The surface this 93-residue minibinder covers on universal stress protein combines an exposed β-strand with a neighbouring leucine-rich helix and nearby loops. Every structure here is a prediction, and every binding outcome is inferred from those structures without measurement.

Target: MTILIGYLPAPEGEAALRAGFAEAKLRSSAAVVINSQRRGASGTPTEIGEDEIKRIIDLGKESDVEVEVLQPDHEDDLPGTLNDLAEEYRAQLIVIGLRKRSAIGKFILGSQAQRILLEAEVPVLTAKA

Starting binder: DDDDKKIIFEMEPIPDDDDDTVFVLTITIEDDDDVHIVVVELEYDDEDKSAEIEITTDDGHRFTVHLPNKSKKDAKLILLALILLFLDDDDDD

Structure prediction before any mutation:
Amino acid sequence: MTILIGYLPAPEGEAALRAGFAEAKLRSSAAVVINSQRRGASGTPTEIGEDEIKRIIDLGKESDVEVEVLQPDHEDDLPGTLNDLAEEYRAQLIVIGLRKRSAIGKFILGSQAQRILLEAEVPVLTAKA
Amino acid sequence: DDDDKKIIFEMEPIPDDDDDTVFVLTITIEDDDDVHIVVVELEYDDEDKSAEIEITTDDGHRFTVHLPNKSKKDAKLILLALILLFLDDDDDD
């Protein structure tokens, strides 16, 4: 049993990690953390390095959750990629983060998050930053 | 605290769907021991370029919203925005 977690190096990504690992612990599930690369972007701020991958794995270990980190690249269809991975890993849940606007308190959906909520073939848990 | 709810979005299959003109979304809100379910149905009229959104809460309330002159994509985005505004304003205190 597996939970997919959408991750960016941003507050909403951290919220997704923590909610996802808590849920994986409750369900006795493994976690697959997806750090999807932006298509065509040079030096993209969404990419994470070895130190952050290790931190994520260690964070999962603190919750007794087995973690795999994937960094698919050259994809322009993140919801499709997540659905394919959910089928491959027999995932029961996708976890994503919502970014809160500091000035007005609204939560913001990026274009990929909007598509995930509308197109995902498994339930989606949202985590507020 | 503003982050203690679990909110799960699930798209439901529609057996009698004429392609992509009907969208059903089930929202499960878990707040400690309480579970609340909201069902949202969006029906898009491709001829009129309009959408009808029906929101049904588990306490039996039903709300209908008509969105004239919108694309299907825009109607779905407006649906998500309304839901997020509703969840942002819905305080269980």

The binder's first strand pairs with the target's Val124 and Thr126, while its helix lies against the target's Gln114, Leu117 and Leu118. Each step mutates the running best, initially the starting binder.

## Step 1

Q: Binder Phe9 rests against target Leu117 and Thr126 and pairs backbones with Val124. What does Phe9Ala do?

A: Computed binding goes down, and no reliable pose emerges. Alanine can make the same backbone bond, so the missing ring is the likely cause.

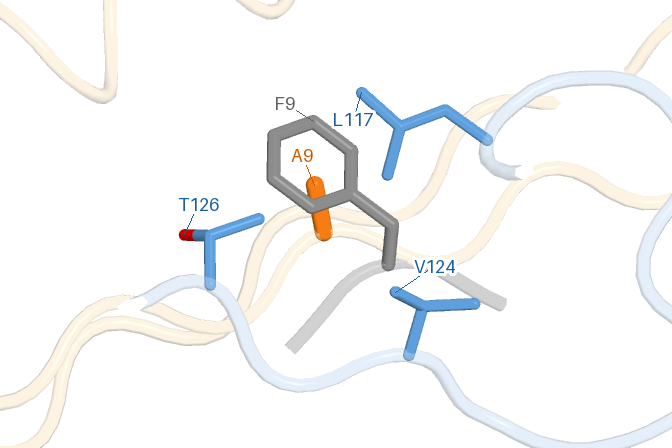
Phe9Ala is overlaid on the earlier pose near target Leu117, Val124 and Thr126, with the old side chain gray, the new orange and target residues blue. Only one of the repeated predictions is pictured each time, with dashes for its possible hydrogen bonds; some don't hold up in repeat predictions, and the text doesn't count them.

## Step 2

Q: Met11 and Phe23, on the binder's first two strands, both touch target Leu118. How does Met11Tyr/Phe23Leu fare?

A: Predicted affinity decreases, and the binder's placement becomes uncertain. Either change in shape could spoil the fit around that leucine.

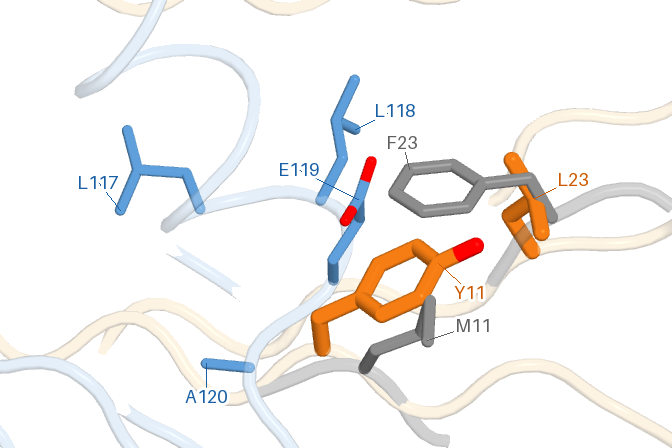
Met11Tyr/Phe23Leu appears beside target Leu117, Leu118 and Glu119.

## Step 3

Q: Binder Phe23 meets target Leu118, while Asp88, on the binder's helix, grazes the target's Gly105–Phe107 loop. What follows from Phe23Trp/Asp88Phe?

A: The pair is expected to reduce affinity. No dependable complex is modelled; either larger side chain might crowd its surroundings.

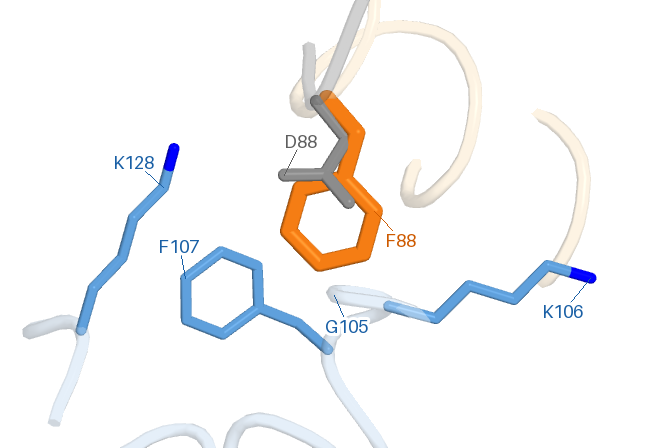
Asp88Phe is overlaid on the earlier pose near target Gly105, Lys106 and Phe107.

## Step 4

Q: On the binder's helix, Leu80 contacts target Gln114, Leu117 and Leu118, and Leu87 brushes target Lys128. What about Leu80Glu/Leu87Asp?

A: Predicted binding is greatly reduced, with no settled pose. Burying a charge against the target's leucines is probably costly, though either mutation could contribute.

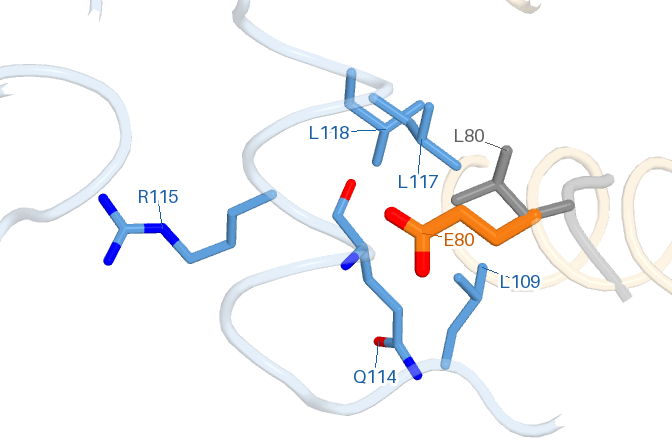
Leu80Glu is overlaid on the earlier pose near target Gln114, Leu117 and Leu118.

## Step 5

Q: Leu80Lys alone gives the binder a positive charge facing target Gln114, Leu117 and Leu118. What happens?

A: Computed binding goes down sharply, again without a trustworthy pose. Both charges fare badly here, suggesting that this patch needs a nonpolar partner.

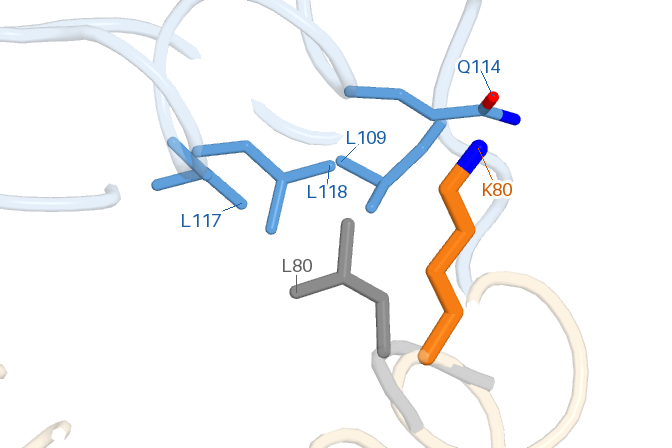
Leu80Lys is overlaid on the earlier pose near target Gln114, Leu117 and Leu118.

## Step 6

Q: In the binder's first strand, Ile7 hydrogen-bonds through its backbone to target Thr126, and Ile8 touches target Pro123 and Leu125. What does Ile7Leu/Ile8Leu do?

A: Predicted affinity decreases steeply, and the binder cannot be placed reliably. Leucine branches farther from the backbone than isoleucine, which may upset packing at one of these positions.

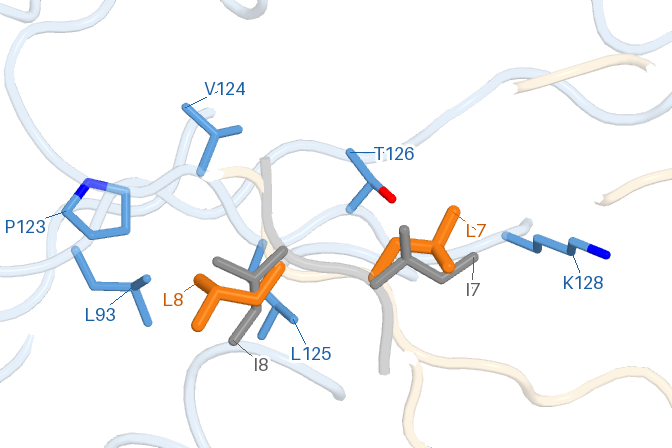
Ile7Leu/Ile8Leu appears with target Pro123, Leu125 and Thr126.

## Step 7

Q: Binder Ile7 bonds to target Thr126, whereas Leu79, on the binder's helix, has no lasting target contact. How does Ile7Leu/Leu79Met fare?

A: Predicted binding is improved, and both mutations enter the running best. Leu7 keeps the backbone pairing with target Thr126, and Met79 just reaches target Leu118. Neither earns sole credit, but the result points to Ile8Leu as the likelier problem in step 6.

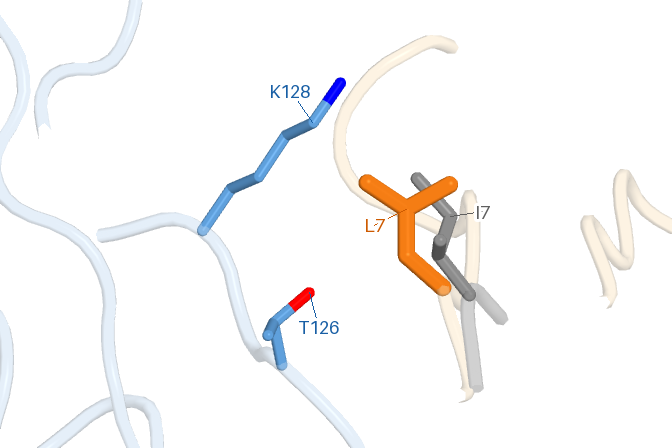
Ile7Leu is shown beside target Thr126 and Lys128.

## Step 8

Q: Binder Phe9 lies against target Leu117 and Thr126, and Lys76, on the binder's helix, against target Leu118. What follows from Phe9Met/Lys76Arg?

A: The pair is predicted to be very harmful and yields no convincing pose. Flexible methionine may replace the flat ring poorly, although arginine could share the blame.

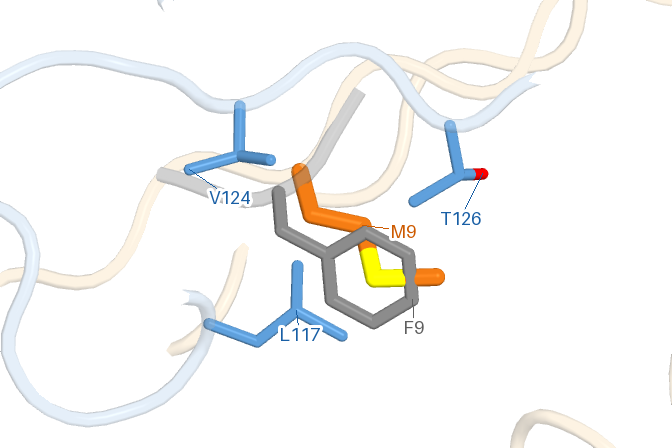
Phe9Met is shown with target Leu117, Val124 and Thr126.

## Step 9

Q: Binder Leu80 now touches target Leu109, Gln114, Leu117 and Leu118. What does Leu80Ile do?

A: Computed binding goes down. Ile80 retains target Leu117 and Leu118 but loses the other two, so shape appears to matter as well as hydrophobicity.

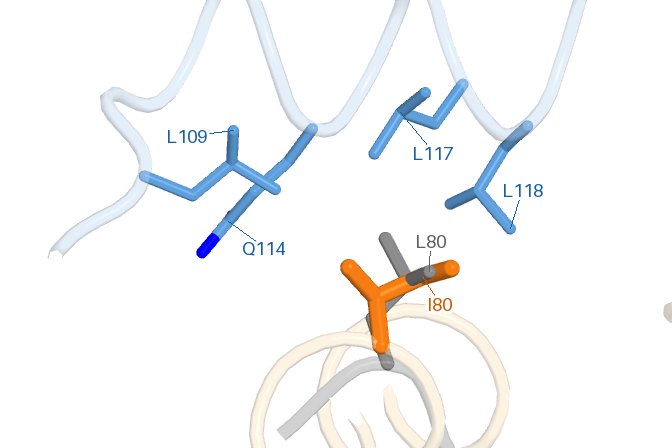
Leu80Ile appears among target Leu109, Gln114, Leu117 and Leu118.

## Step 10

Q: On the binder's helix, Leu84 contacts target Leu109, and Asp88 skims target Lys106 and Phe107. What about Leu84Glu/Asp88Asn?

A: The pair is expected to enhance affinity and joins the running best. Glu84 forms a salt bridge with target Arg101, lies against Ile108 and Leu109, and hydrogen-bonds to the latter's backbone. Asn88 nestles against target Lys106 and Phe107, hydrogen-bonding with both. Binder Leu87 gains contact with target Phe107, while binder Leu80 loses target Leu117.

This loop offers a positive charge and backbone groups, which plausibly suit polar partners, though the two mutations' contributions are not separated.

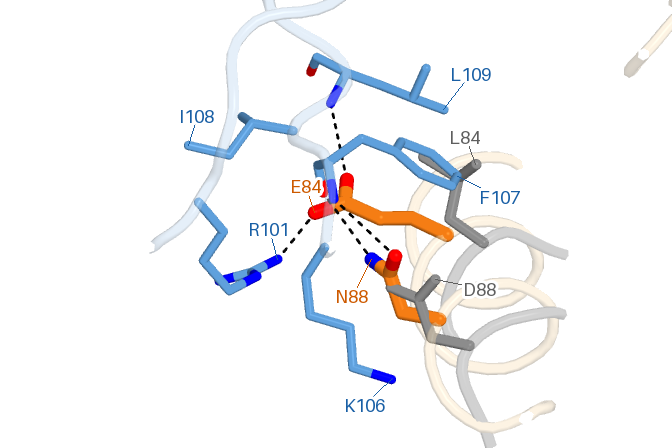
Leu84Glu/Asp88Asn appears with target Arg101 and Lys106 through Leu109.

## Step 11

Q: Ile83, on the binder's helix, makes no persistent target contact. What does Ile83Thr do?

A: Predicted affinity increases, making this the running best. Thr83 has no regular target partner either. Elsewhere, binder Ile14 gains target Glu119 and Glu121, binder Leu80 regains target Leu117, and binder Glu84 loses its hydrogen bond to target Leu109. Local contacts do not explain the gain; the binder may settle differently.

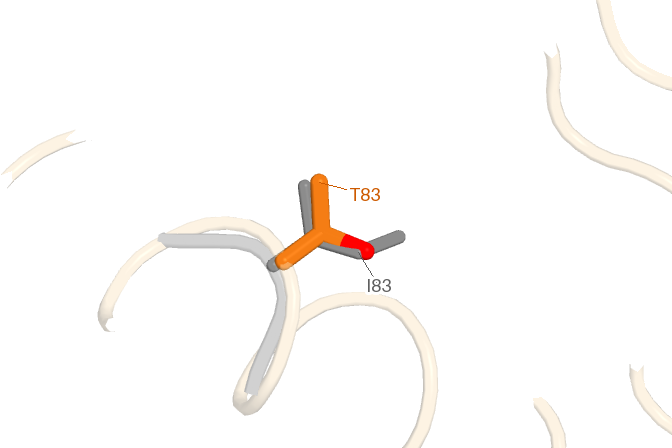
Ile83Thr is shown with no target residue near enough to draw.

## Step 12

Q: Binder Phe9 still meets target Leu117 and Thr126, while the binder's terminal Asp93 has no stable target contact. How does Phe9Leu/Asp93Gln fare?

A: Predicted binding is strongly reduced, leaving the pose unresolved. Losing the ring is the likelier cause, given its place in the interface.

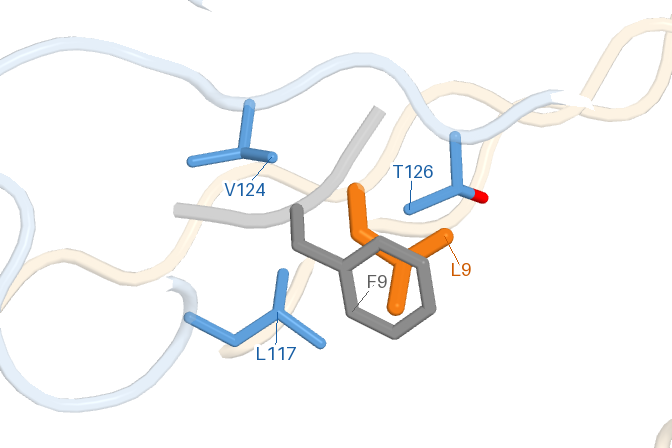
Phe9Leu appears beside target Leu117, Val124 and Thr126.

## Step 13

Q: Binder Phe9 and Leu80 share target Leu117, with the former also touching target Thr126 and the latter Gln114 and Leu118. What follows from Phe9Leu/Leu80Ile?

A: Computed binding goes far down, and no credible pose remains. Both replacements are hydrophobic, so poorer shape matching around the shared leucine is a reasonable inference.

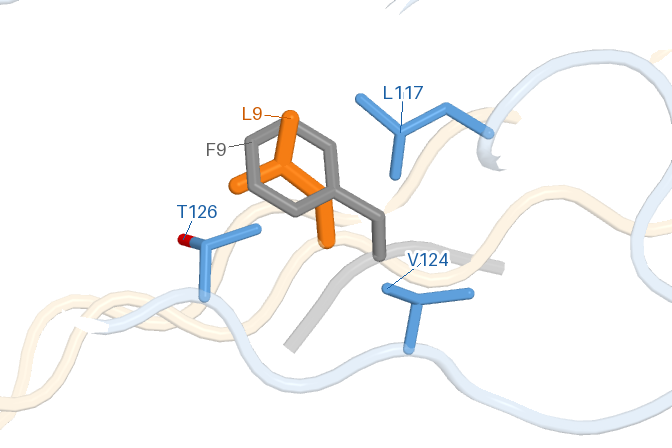
Phe9Leu is drawn with target Leu117, Val124 and Thr126.

## Step 14

Q: Binder Phe9 contacts target Leu117 and Thr126; binder Glu84 bridges to target Arg101 and touches Ile108 and Leu109. What does Phe9Tyr/Glu84Ala do?

A: It is expected to reduce affinity greatly. Tyr9 preserves the ring's contacts, but Ala84 loses the salt bridge and only grazes target Leu109. Binder Leu7 loses target Phe107 and one hydrogen bond to Thr126, and binder Ile14 loses target Glu119, although binder Leu77 gains target Gln114. A looser hold on the loop probably contributes.

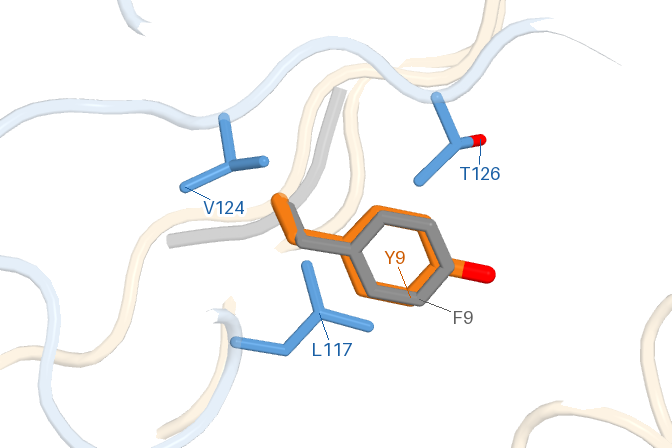
Phe9Tyr appears near target Leu117, Val124 and Thr126.

## Step 15

Q: What does Phe9Tyr do alone, adding a hydroxyl to the ring beside target Leu117 and Thr126?

A: Predicted affinity decreases. Tyr9 keeps its partners, but the same losses recur at binder Leu7 and Ile14, perhaps because the hydroxyl shifts the strand. The larger drop in step 14 suggests that Glu84 matters in its own right.

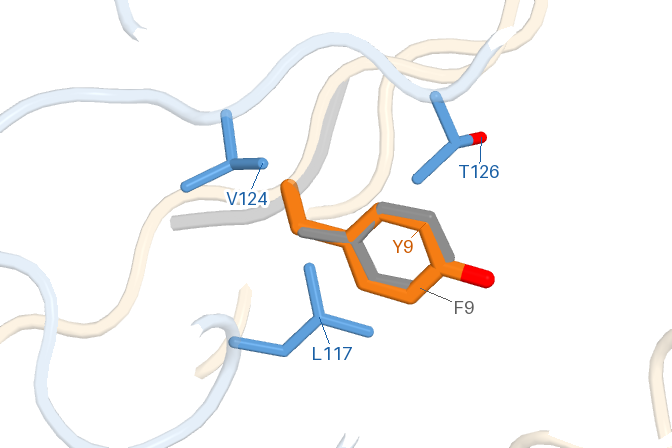
Phe9Tyr is drawn beside target Leu117, Val124 and Thr126.

## Step 16

Q: Binder Ile8 leans on target Leu125. How does Ile8Thr fare?

A: It is predicted to be harmful. Thr8 only brushes target Leu93 and Pro123 through Leu125, and binder Ile14 loses target Glu119 and Glu121. Threonine keeps the branching but probably offers too little nonpolar surface.

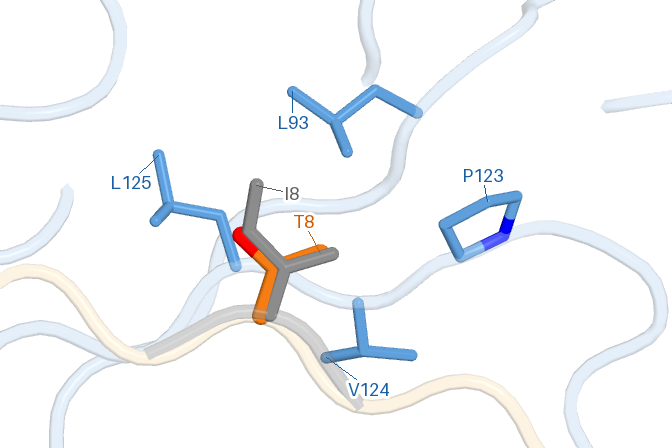
Ile8Thr appears with target Leu93, Pro123 and Leu125.

## Step 17

Q: Ile8Tyr puts a ring where the binder's isoleucine meets target Leu125. What happens?

A: Computed binding goes down. Tyr8 touches target Leu125 and hydrogen-bonds to Glu23, and binder Asp3 gains a salt bridge with target Lys100. However, binder Ile14 again loses both target glutamates, suggesting that the bulkier ring costs fit elsewhere.

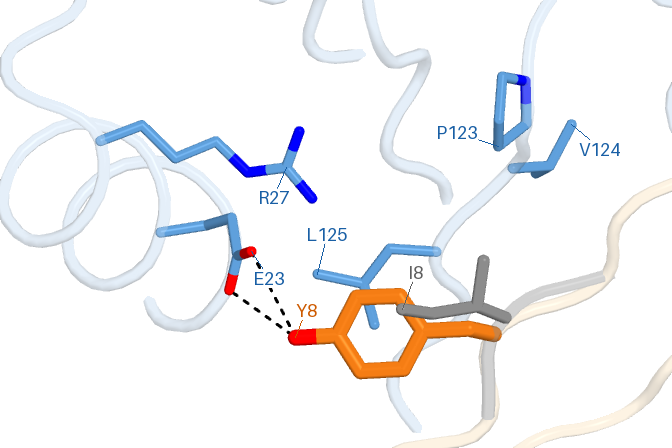
Ile8Tyr appears with target Glu23, Arg27 and Leu125.

## What the target wants

The overall best comes from step 11 and carries Ile7Leu/Leu79Met/Ile83Thr/Leu84Glu/Asp88Asn. Its predicted binding is greatly improved over the start, with a confidently modelled interface.

Final binder: DDDDKKLIFEMEPIPDDDDDTVFVLTITIEDDDDVHIVVVELEYDDEDKSAEIEITTDDGHRFTVHLPNKSKKDAKLIMLALTELFLNDDDDD

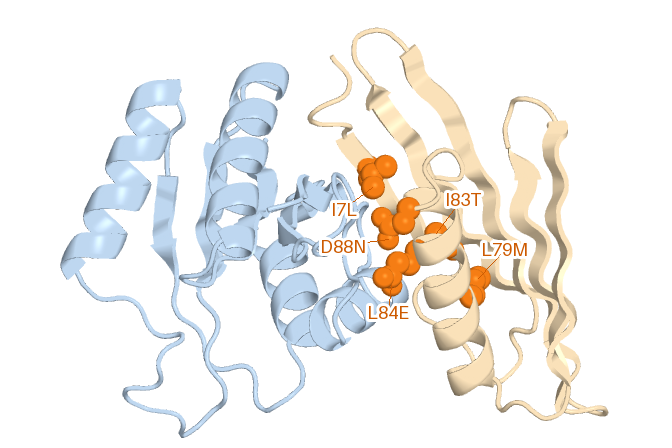
The final complex shows the target in pale blue, the binder in pale orange and side chains changed from the start as orange spheres.

The predictions favor a binder strand paired with target Val124 and Thr126, carrying isoleucine at position 8 and phenylalanine at 9, plus a helix that presents Leu80 to target Leu117 and Leu118. Toward the target's loop they favor polar partners: Glu84 for target Arg101, introduced together with Asn88 for target Lys106 and Phe107. Binder Thr83 seems to help indirectly, while Leu7 and Met79 are supported only as a pair.

They argue against charge at binder position 80, alanine at 84, and replacing or extending the ring at 9. At positions 8, 9 and 80, even similar side chains lower predicted affinity, so exact shape appears to count.